Scientist: The surface this binder covers runs across the repeats of a pentapeptide repeat-containing protein from Cyanophyceae. The binder is a 77-residue minibinder.

Target sequence: MNAEELLERYRSGEREFIGQDLSGADLYKAALNGVNLSEANLTGADLSGAKLTGAYLAGANLTQAKLKQAVLREADLSDCILVGANLAQTKLLGAVLAGADLSRADMSGANLSRADLSGAVLIQGELTSANLTGAYLHRVDGREANFWQADLCRAILREANLAQASFREADLSRAILRLANLQGANLKGASLNGAVLQGANLRSAYLVDADWQRAILTDVELTGATLPNGAVMDAALG

Starting binder: MDLAEFLSQFDNRPPTPEELERLKSIHDELTREMKKLKRKFEDAESRGELPSEEDIDRFFELADLEMRLRKIIRRAR

Backbone model:
Amino acid sequence: MNAEELLERYRSGEREFIGQDLSGADLYKAALNGVNLSEANLTGADLSGAKLTGAYLAGANLTQAKLKQAVLREADLSDCILVGANLAQTKLLGAVLAGADLSRADMSGANLSRADLSGAVLIQGELTSANLTGAYLHRVDGREANFWQADLCRAILREANLAQASFREADLSRAILRLANLQGANLKGASLNGAVLQGANLRSAYLVDADWQRAILTDVELTGATLPNGAVMDAALG
Amino acid sequence: MDLAEFLSQFDNRPPTPEELERLKSIHDELTREMKKLKRKFEDAESRGELPSEEDIDRFFELADLEMRLRKIIRRAR
């Protein structure tokens, strides 16, 4: 089906479009709140500015889709393929992205507050200035992701794999990072004030100018880390 | 039969239609409990508090089970 057919049927009251082939569809600023596009092929579709509040997109293929400034509040995007998608400034408050593949996606400035990203893949994702406050990031694979200036205040990142990720100037205040892998991560200037880092792997992490006042650092692995004051941690300091 | 044991049956075989209906019901129940914990976390936030470790552990347990259930249900479609 094409975009014109979808929009005509949606305006007539239809909501169920499970598994439809909409690859490359022009849905720019489309009004699609509550639509069911679960399992749809939306590869390369233009959904920029689309209204998708409460939409069902579980298992949809959104590879390389354009979603800039789309409104996806409380949408179900579980298990979506979003590889290389443009999600810049997308409104994803409370959305479910559990198990989604967001590898190399551009989420710059996206509002992911309280979004559920449990088990999502964010490898090499761009999250500069994203709002991730209170987000659920349990066991995400965020290797090499860019969180420069992201707001992760109170985010739950237990057992997340964040090796080699950048958190330059990010706000991780009160984040839960228990057992997270931050090996080689760049935390220059990050706030970790009150963060829970129990059991986290910070080997070779770069923490110059980071604020970790009141952080819980029990059982943290720090070998090779550059500490907030610039000193390098060695094995003798544990 | 606990849930983890029940789910292990589907490592090597698909669920029957009756089992699939039961799995979907269980998934709905887990999702509702996870939503309650999310609200509890938001309430703690409004008081300037961290969530309790017990509630965090429970949320992680449910999240792991939810992912297993979701994968089984999707494979059966």

What is that surface like?

Colleague: It is a strip of loops, acidic at one end around the target's Glu39 and Asp79. Tyr136, His138 and Ile156 lie near the middle, and arginines dominate the far end. The binder covers it mainly with its second and third helices. Nothing here is measured in a lab: structures and outcomes alike come from computational prediction.

Scientist: Taking the starting binder as the current lead, tell me whether the p.Arg77Ile variant is predicted to gain or lose affinity.

Colleague: Neither; predicted affinity is about the same, so the lead stays. Arg77, the binder's last residue, forms a salt bridge with the target's Glu39, whereas isoleucine makes no lasting contact. The binder's Lys38 and Arg70 also lose some packing. The terminal bridge seems dispensable.

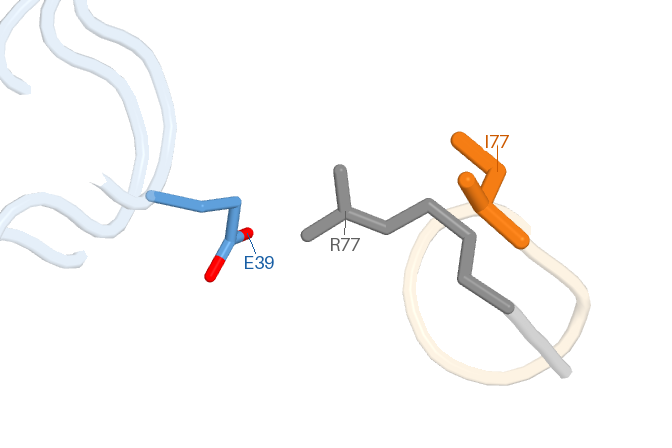
The p.Arg77Ile replacement near the target's Glu39, with the old side chain gray, the new one orange and target residues blue. Dashes in these pictures mark polar contacts in a single prediction; the text follows the consensus of the predictions, so the two can differ.

Scientist: Does the p.Leu50Ile variant represent an improvement in predicted binding?

Colleague: No; it is neither better nor worse, and is not kept. Leu50, in the loop between those helices, only grazes the target's Arg174, Ile176 and Val196. Isoleucine loses that touch, and the binder's Asp57 loses its bridge to the target's Arg178. Neither appears to contribute much.

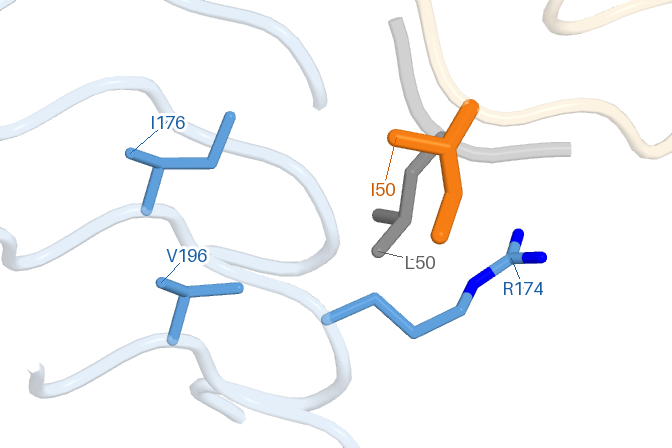
The p.Leu50Ile replacement with the target's Arg174, Ile176 and Val196.

Scientist: For the p.Lys38Tyr variant, which way does predicted binding move?

Colleague: Sharply downward. Lys38, on the binder's second helix, lies against the target's Tyr136 and Asp116 and forms a salt bridge with the latter. With tyrosine, the model cannot place the binder reliably. A neutral ring presumably cannot stand in for that charge pair.

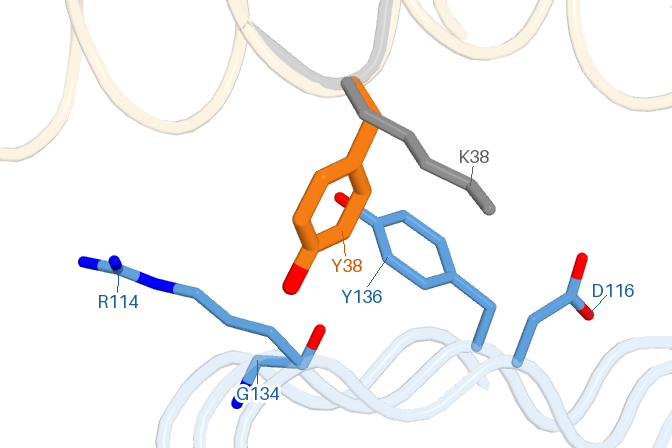
The p.Lys38Tyr replacement, overlaid on the lead's pose, with the target's Arg114, Asp116 and Tyr136.

Scientist: Is p.Lys38Asp tolerated without loss of predicted affinity?

Colleague: No, the predicted loss is large, and no dependable complex emerges. Aspartate is shorter than lysine and would put a negative charge near the target's Asp116, probably turning attraction into repulsion.

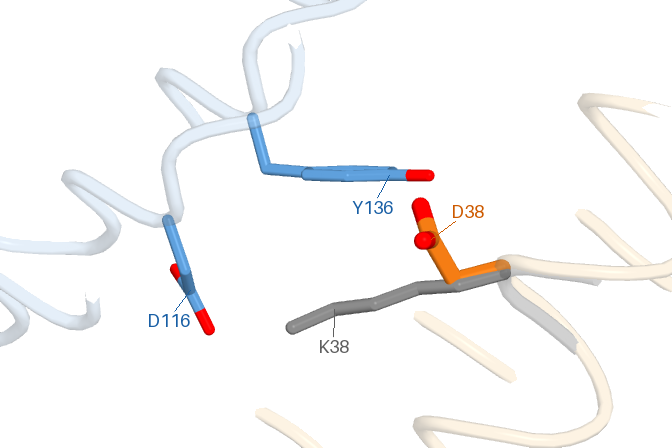
The p.Lys38Asp replacement, overlaid on the lead's pose, with the target's Asp116 and Tyr136.

Scientist: Could p.Asp64Ile cost the binder some of its modelled grip?

Colleague: Yes, the modelled grip loosens greatly. Asp64, on the third helix, hydrogen bonds to the target's His138 and pairs with its Arg139. Isoleucine can do neither, which likely explains why the binder's placement becomes uncertain.

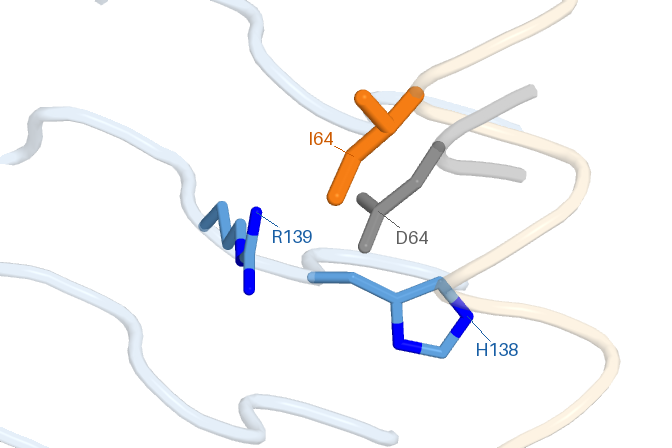
The p.Asp64Ile replacement with the target's His138 and Arg139.

Scientist: Is the p.Arg74Tyr variant expected to gain or lose affinity?

Colleague: It is expected to lose affinity, though less severely. Arg74, late in the third helix, bridges to the target's Glu39 and Asp79; tyrosine merely brushes Glu39. The binder's Arg70 also stops nestling against the target's Asp79 and Ala98, and Lys38 loses some packing. This acidic patch seems to prefer a positive partner.

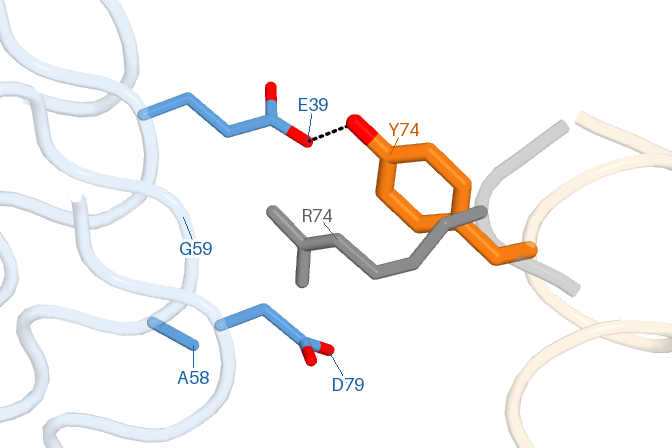
The p.Arg74Tyr replacement with the target's Glu39 and Asp79.

Scientist: Does p.Phe59Lys improve predicted binding?

Colleague: No, it is a major predicted regression. Phe59, on the third helix, rests against the target's Tyr136, and with lysine there is no trustworthy pose. Trading a broad hydrophobic ring for a flexible, charged chain probably removes important packing.

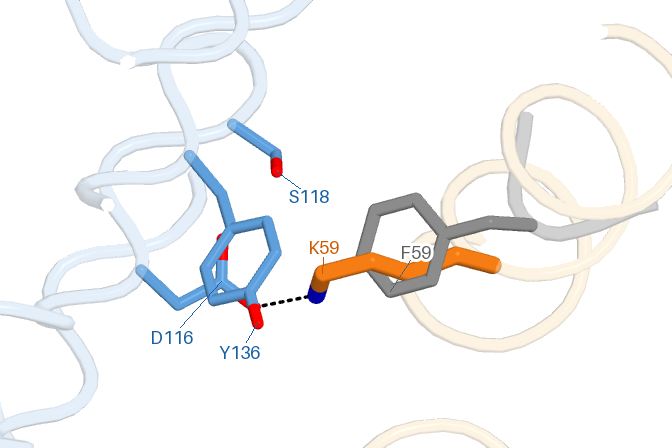
The p.Phe59Lys replacement with the target's Asp116, Ser118 and Tyr136.

Scientist: For the variant combining p.Lys38Phe, p.Asp57Ile and p.Phe60Gln, what is the direction of any predicted change?

Colleague: Steeply downward, with no reliable docking. Besides Lys38's bridge, it gives up third-helix chemistry: Asp57 pairs with the target's Arg158 and Arg178, and Phe60 lies against its His138, Ile156 and Arg158. Charges disappear and a hydrophobic contact turns polar, but the blame cannot be divided among the replacements.

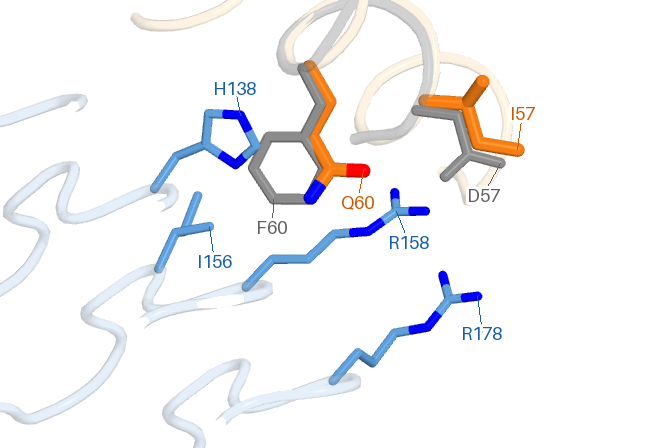
The p.Phe60Gln and p.Asp57Ile replacements, overlaid on the lead's pose, with the target's His138, Ile156, Arg158 and Arg178.

Scientist: Is p.Lys38Leu tolerated, as far as predicted affinity goes?

Colleague: No, predicted affinity falls a long way and the pose is uncertain. Leucine could mimic lysine's greasy stem beside the target's Tyr136, but offers Asp116 no charge. Hydrophobic contact alone appears insufficient.

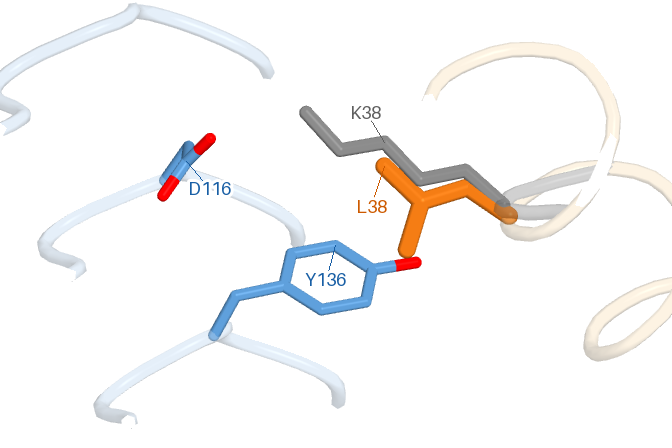
The p.Lys38Leu replacement, overlaid on the lead's pose, with the target's Asp116 and Tyr136.

Scientist: Could p.Phe59Tyr weaken the predicted grip?

Colleague: No, it stays much as before, and so does the lead. The ring still meets the target's Tyr136, now touches His138 too, and hydrogen bonds to Asp116. The binder's Glu45 gains a bridge to the target's Arg114, while Lys38 loses its packing against Asp116. Keeping the ring seems to be what counts, as the added contacts bring no net gain.

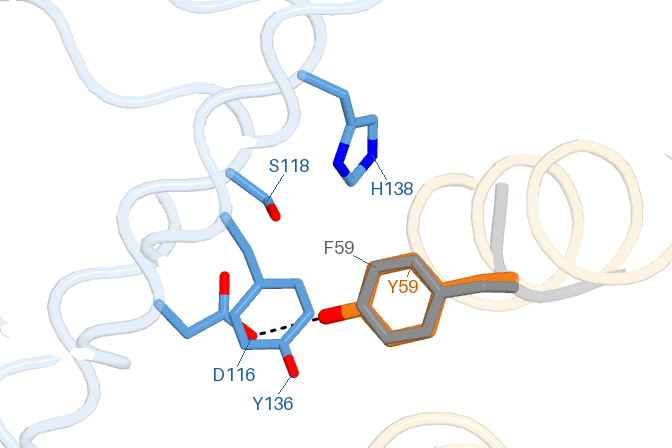
The p.Phe59Tyr replacement with the target's Asp116, Tyr136 and His138.

Scientist: Tell me whether the p.Lys38His variant gains or loses predicted affinity.

Colleague: It loses heavily, and the prediction settles on no convincing arrangement. Histidine is shorter than lysine and mostly uncharged at neutral pH. As with tyrosine, aspartate and leucine, the likely problem is the missing positive charge within reach of the target's Asp116.

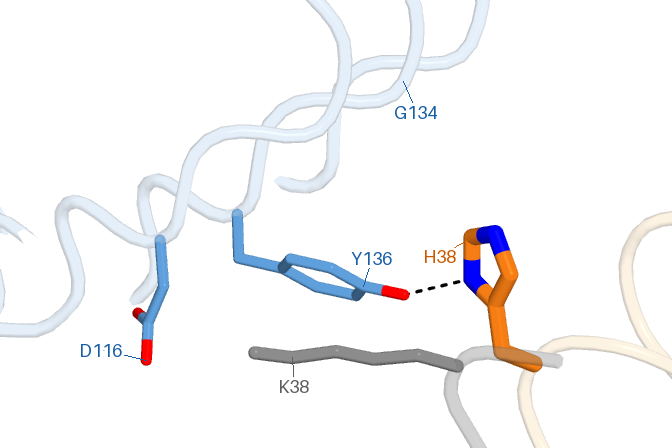
The p.Lys38His replacement with the target's Asp116 and Tyr136.

Scientist: Does the p.Arg70Gln variant represent a computed improvement in binding?

Colleague: No, a large computed regression. Arg70, on the third helix, sits against the target's Ala98 and Asp79 and forms a salt bridge with that aspartate. With glutamine, the binder's position is unresolved. Polarity without arginine's charge and reach is apparently not enough.

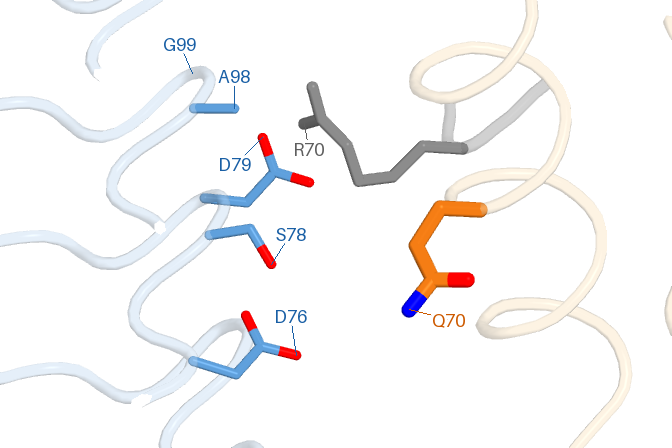
The p.Arg70Gln replacement with the target's Ser78, Asp79 and Ala98.

Scientist: For p.Phe60Ile, indicate the direction of any change in predicted binding.

Colleague: Strongly upward, and this variant becomes the current lead. Isoleucine keeps phenylalanine's contacts with the target's His138 and Arg158 but not Ile156, and the binder's Asp57 loses its bridge to the target's Arg178. Those losses don't explain the gain. Perhaps a smaller hydrophobic side chain lets the helix seat more comfortably.

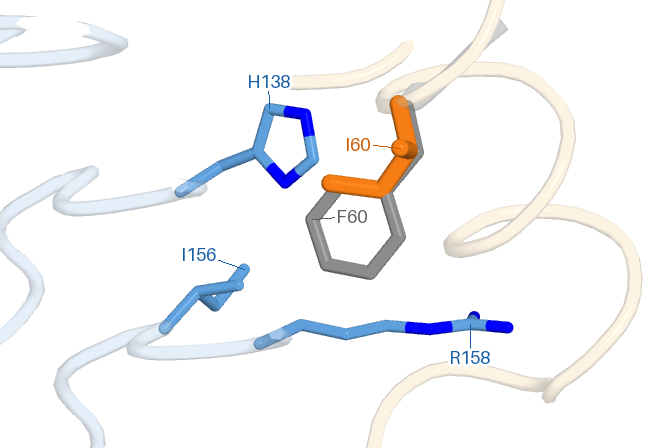
The p.Phe60Ile replacement with the target's His138, Ile156 and Arg158.

Scientist: Is p.Ala63Ser tolerated on that lead without a predicted loss of affinity?

Colleague: Yes, and predicted affinity even improves, so it joins Ile60 in the current lead. Ala63, on the third helix, makes only glancing contact with the target's Ser118 and His138. Serine hydrogen bonds to His138, and gaining that bond with so little added bulk plausibly accounts for the benefit.

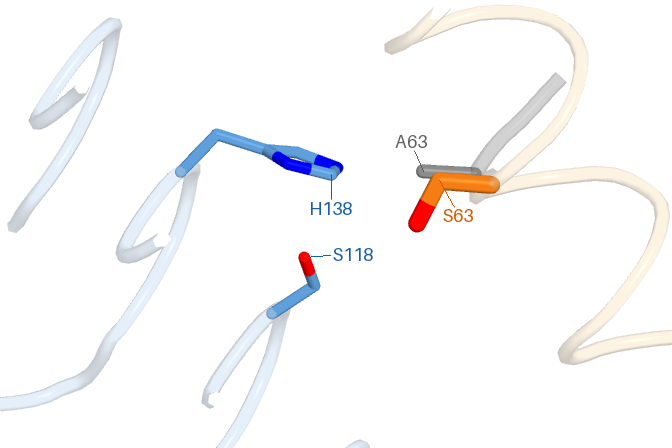
The p.Ala63Ser replacement with the target's Ser118 and His138.

Scientist: Could p.Asp57Tyr cost the binder some of its expected grip?

Colleague: Yes, the expected grip is far weaker. In the current lead, Asp57 still pairs with the target's Arg158, while tyrosine finds no stable partner. The bridge to Arg178 has proved expendable, so the one to Arg158 looks like the important link.

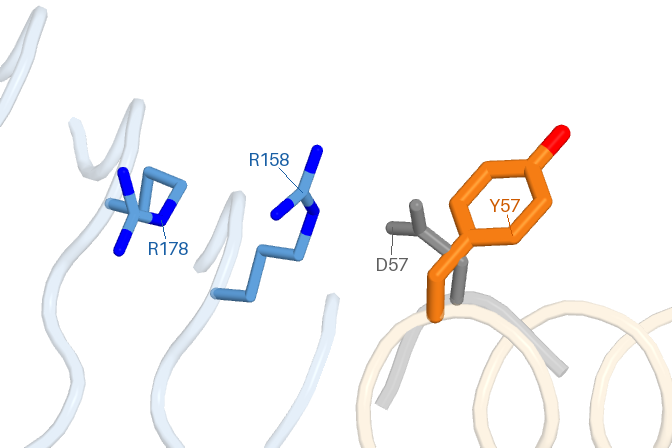
The p.Asp57Tyr replacement with the target's Arg158 and Arg178.

Scientist: Does the variant with p.Gly48Asp, p.Leu50Tyr and p.Asp64Glu gain or lose predicted affinity?

Colleague: It gains predicted affinity and becomes the current lead. In the binder's loop, Asp48 keeps glycine's backbone hydrogen bond to the target's Arg174 and adds salt bridges to Arg154 and Arg174, although the binder's Glu45 loses its own bridge to Arg154. Tyr50 lies against the target's Arg174, as leucine does in the preceding lead, and also reaches Val196 and hydrogen bonds to the backbone of Gly194. Glu64 preserves the pairing with the target's Arg139. An acid and a polar ring plausibly suit this arginine-rich end, but no single replacement can be credited.

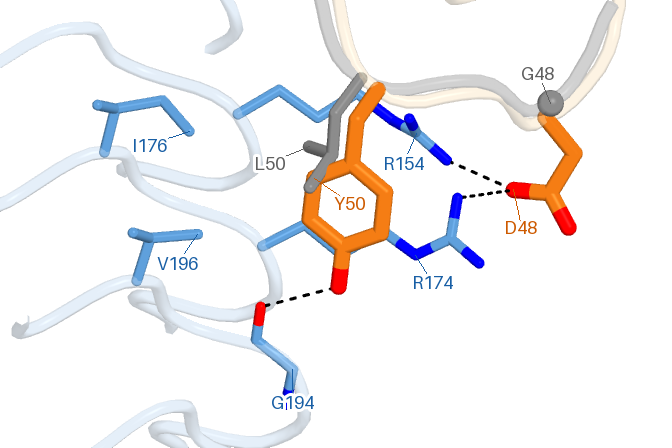
The p.Leu50Tyr and p.Gly48Asp replacements with the target's Arg154, Arg174, Gly194 and Val196.

Scientist: Does combining p.Lys38Phe, p.Glu53Trp and p.Arg74Val improve predicted binding?

Colleague: No, predicted binding is far worse, with no credible pose, and the lead stands. Hydrophobic side chains displace the binder's charged partners for the target's Asp116, Arg178 and Asp79, respectively. Earlier variants suggest that losing Lys38 could be enough, so this says little about Glu53, on the third helix, by itself.

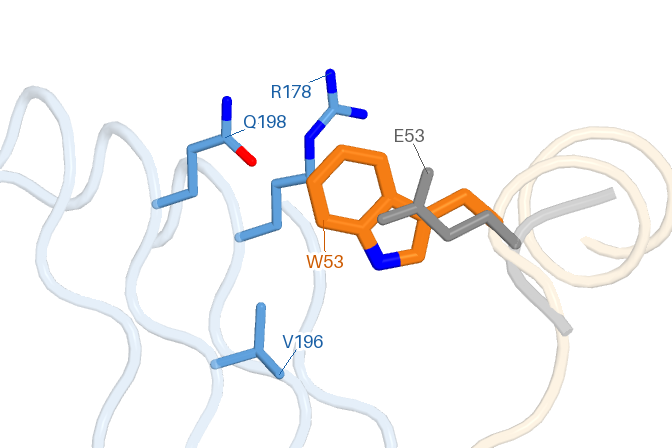
The p.Glu53Trp replacement with the target's Arg178, Val196 and Gln198.

Scientist: Which design comes out best overall?

Colleague: The one carrying p.Gly48Asp, p.Leu50Tyr, p.Phe60Ile, p.Ala63Ser and p.Asp64Glu. It is predicted to bind far better than the starting binder, with a confidently modelled interface.

Final binder: MDLAEFLSQFDNRPPTPEELERLKSIHDELTREMKKLKRKFEDAESRDEYPSEEDIDRFIELSELEMRLRKIIRRAR

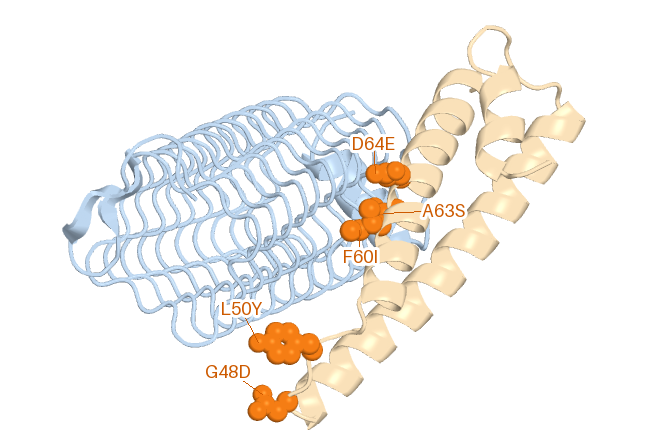
The whole final complex, with the target pale blue, the binder pale orange and side chains that differ from the start as orange spheres.

Scientist: So what does this target want from a binder?

Colleague: The predictions favor matching its charges along the strip. The binder needs long, positive side chains at Lys38, facing the target's Asp116, and at Arg70 and Arg74, facing Asp79. It needs acids at position 57, facing Arg158, and position 64, facing Arg139, where both aspartate and glutamate serve.

In the middle, they favor an aromatic ring at binder position 59 against the target's Tyr136, with isoleucine rather than phenylalanine at 60 and a small, hydrogen-bonding serine at 63, both beside His138. The binder's Phe41 and Ile56 add hydrophobic contact around the target's Ile156, though no variant tests them. Asp48 and Tyr50 in the loop are favored as a package with Glu64.

The predictions warn against neutralizing or reversing those central charges, or putting lysine in place of the ring at 59. The binder's terminal Arg77 is more forgiving, and extra contacts alone do not guarantee better predicted binding.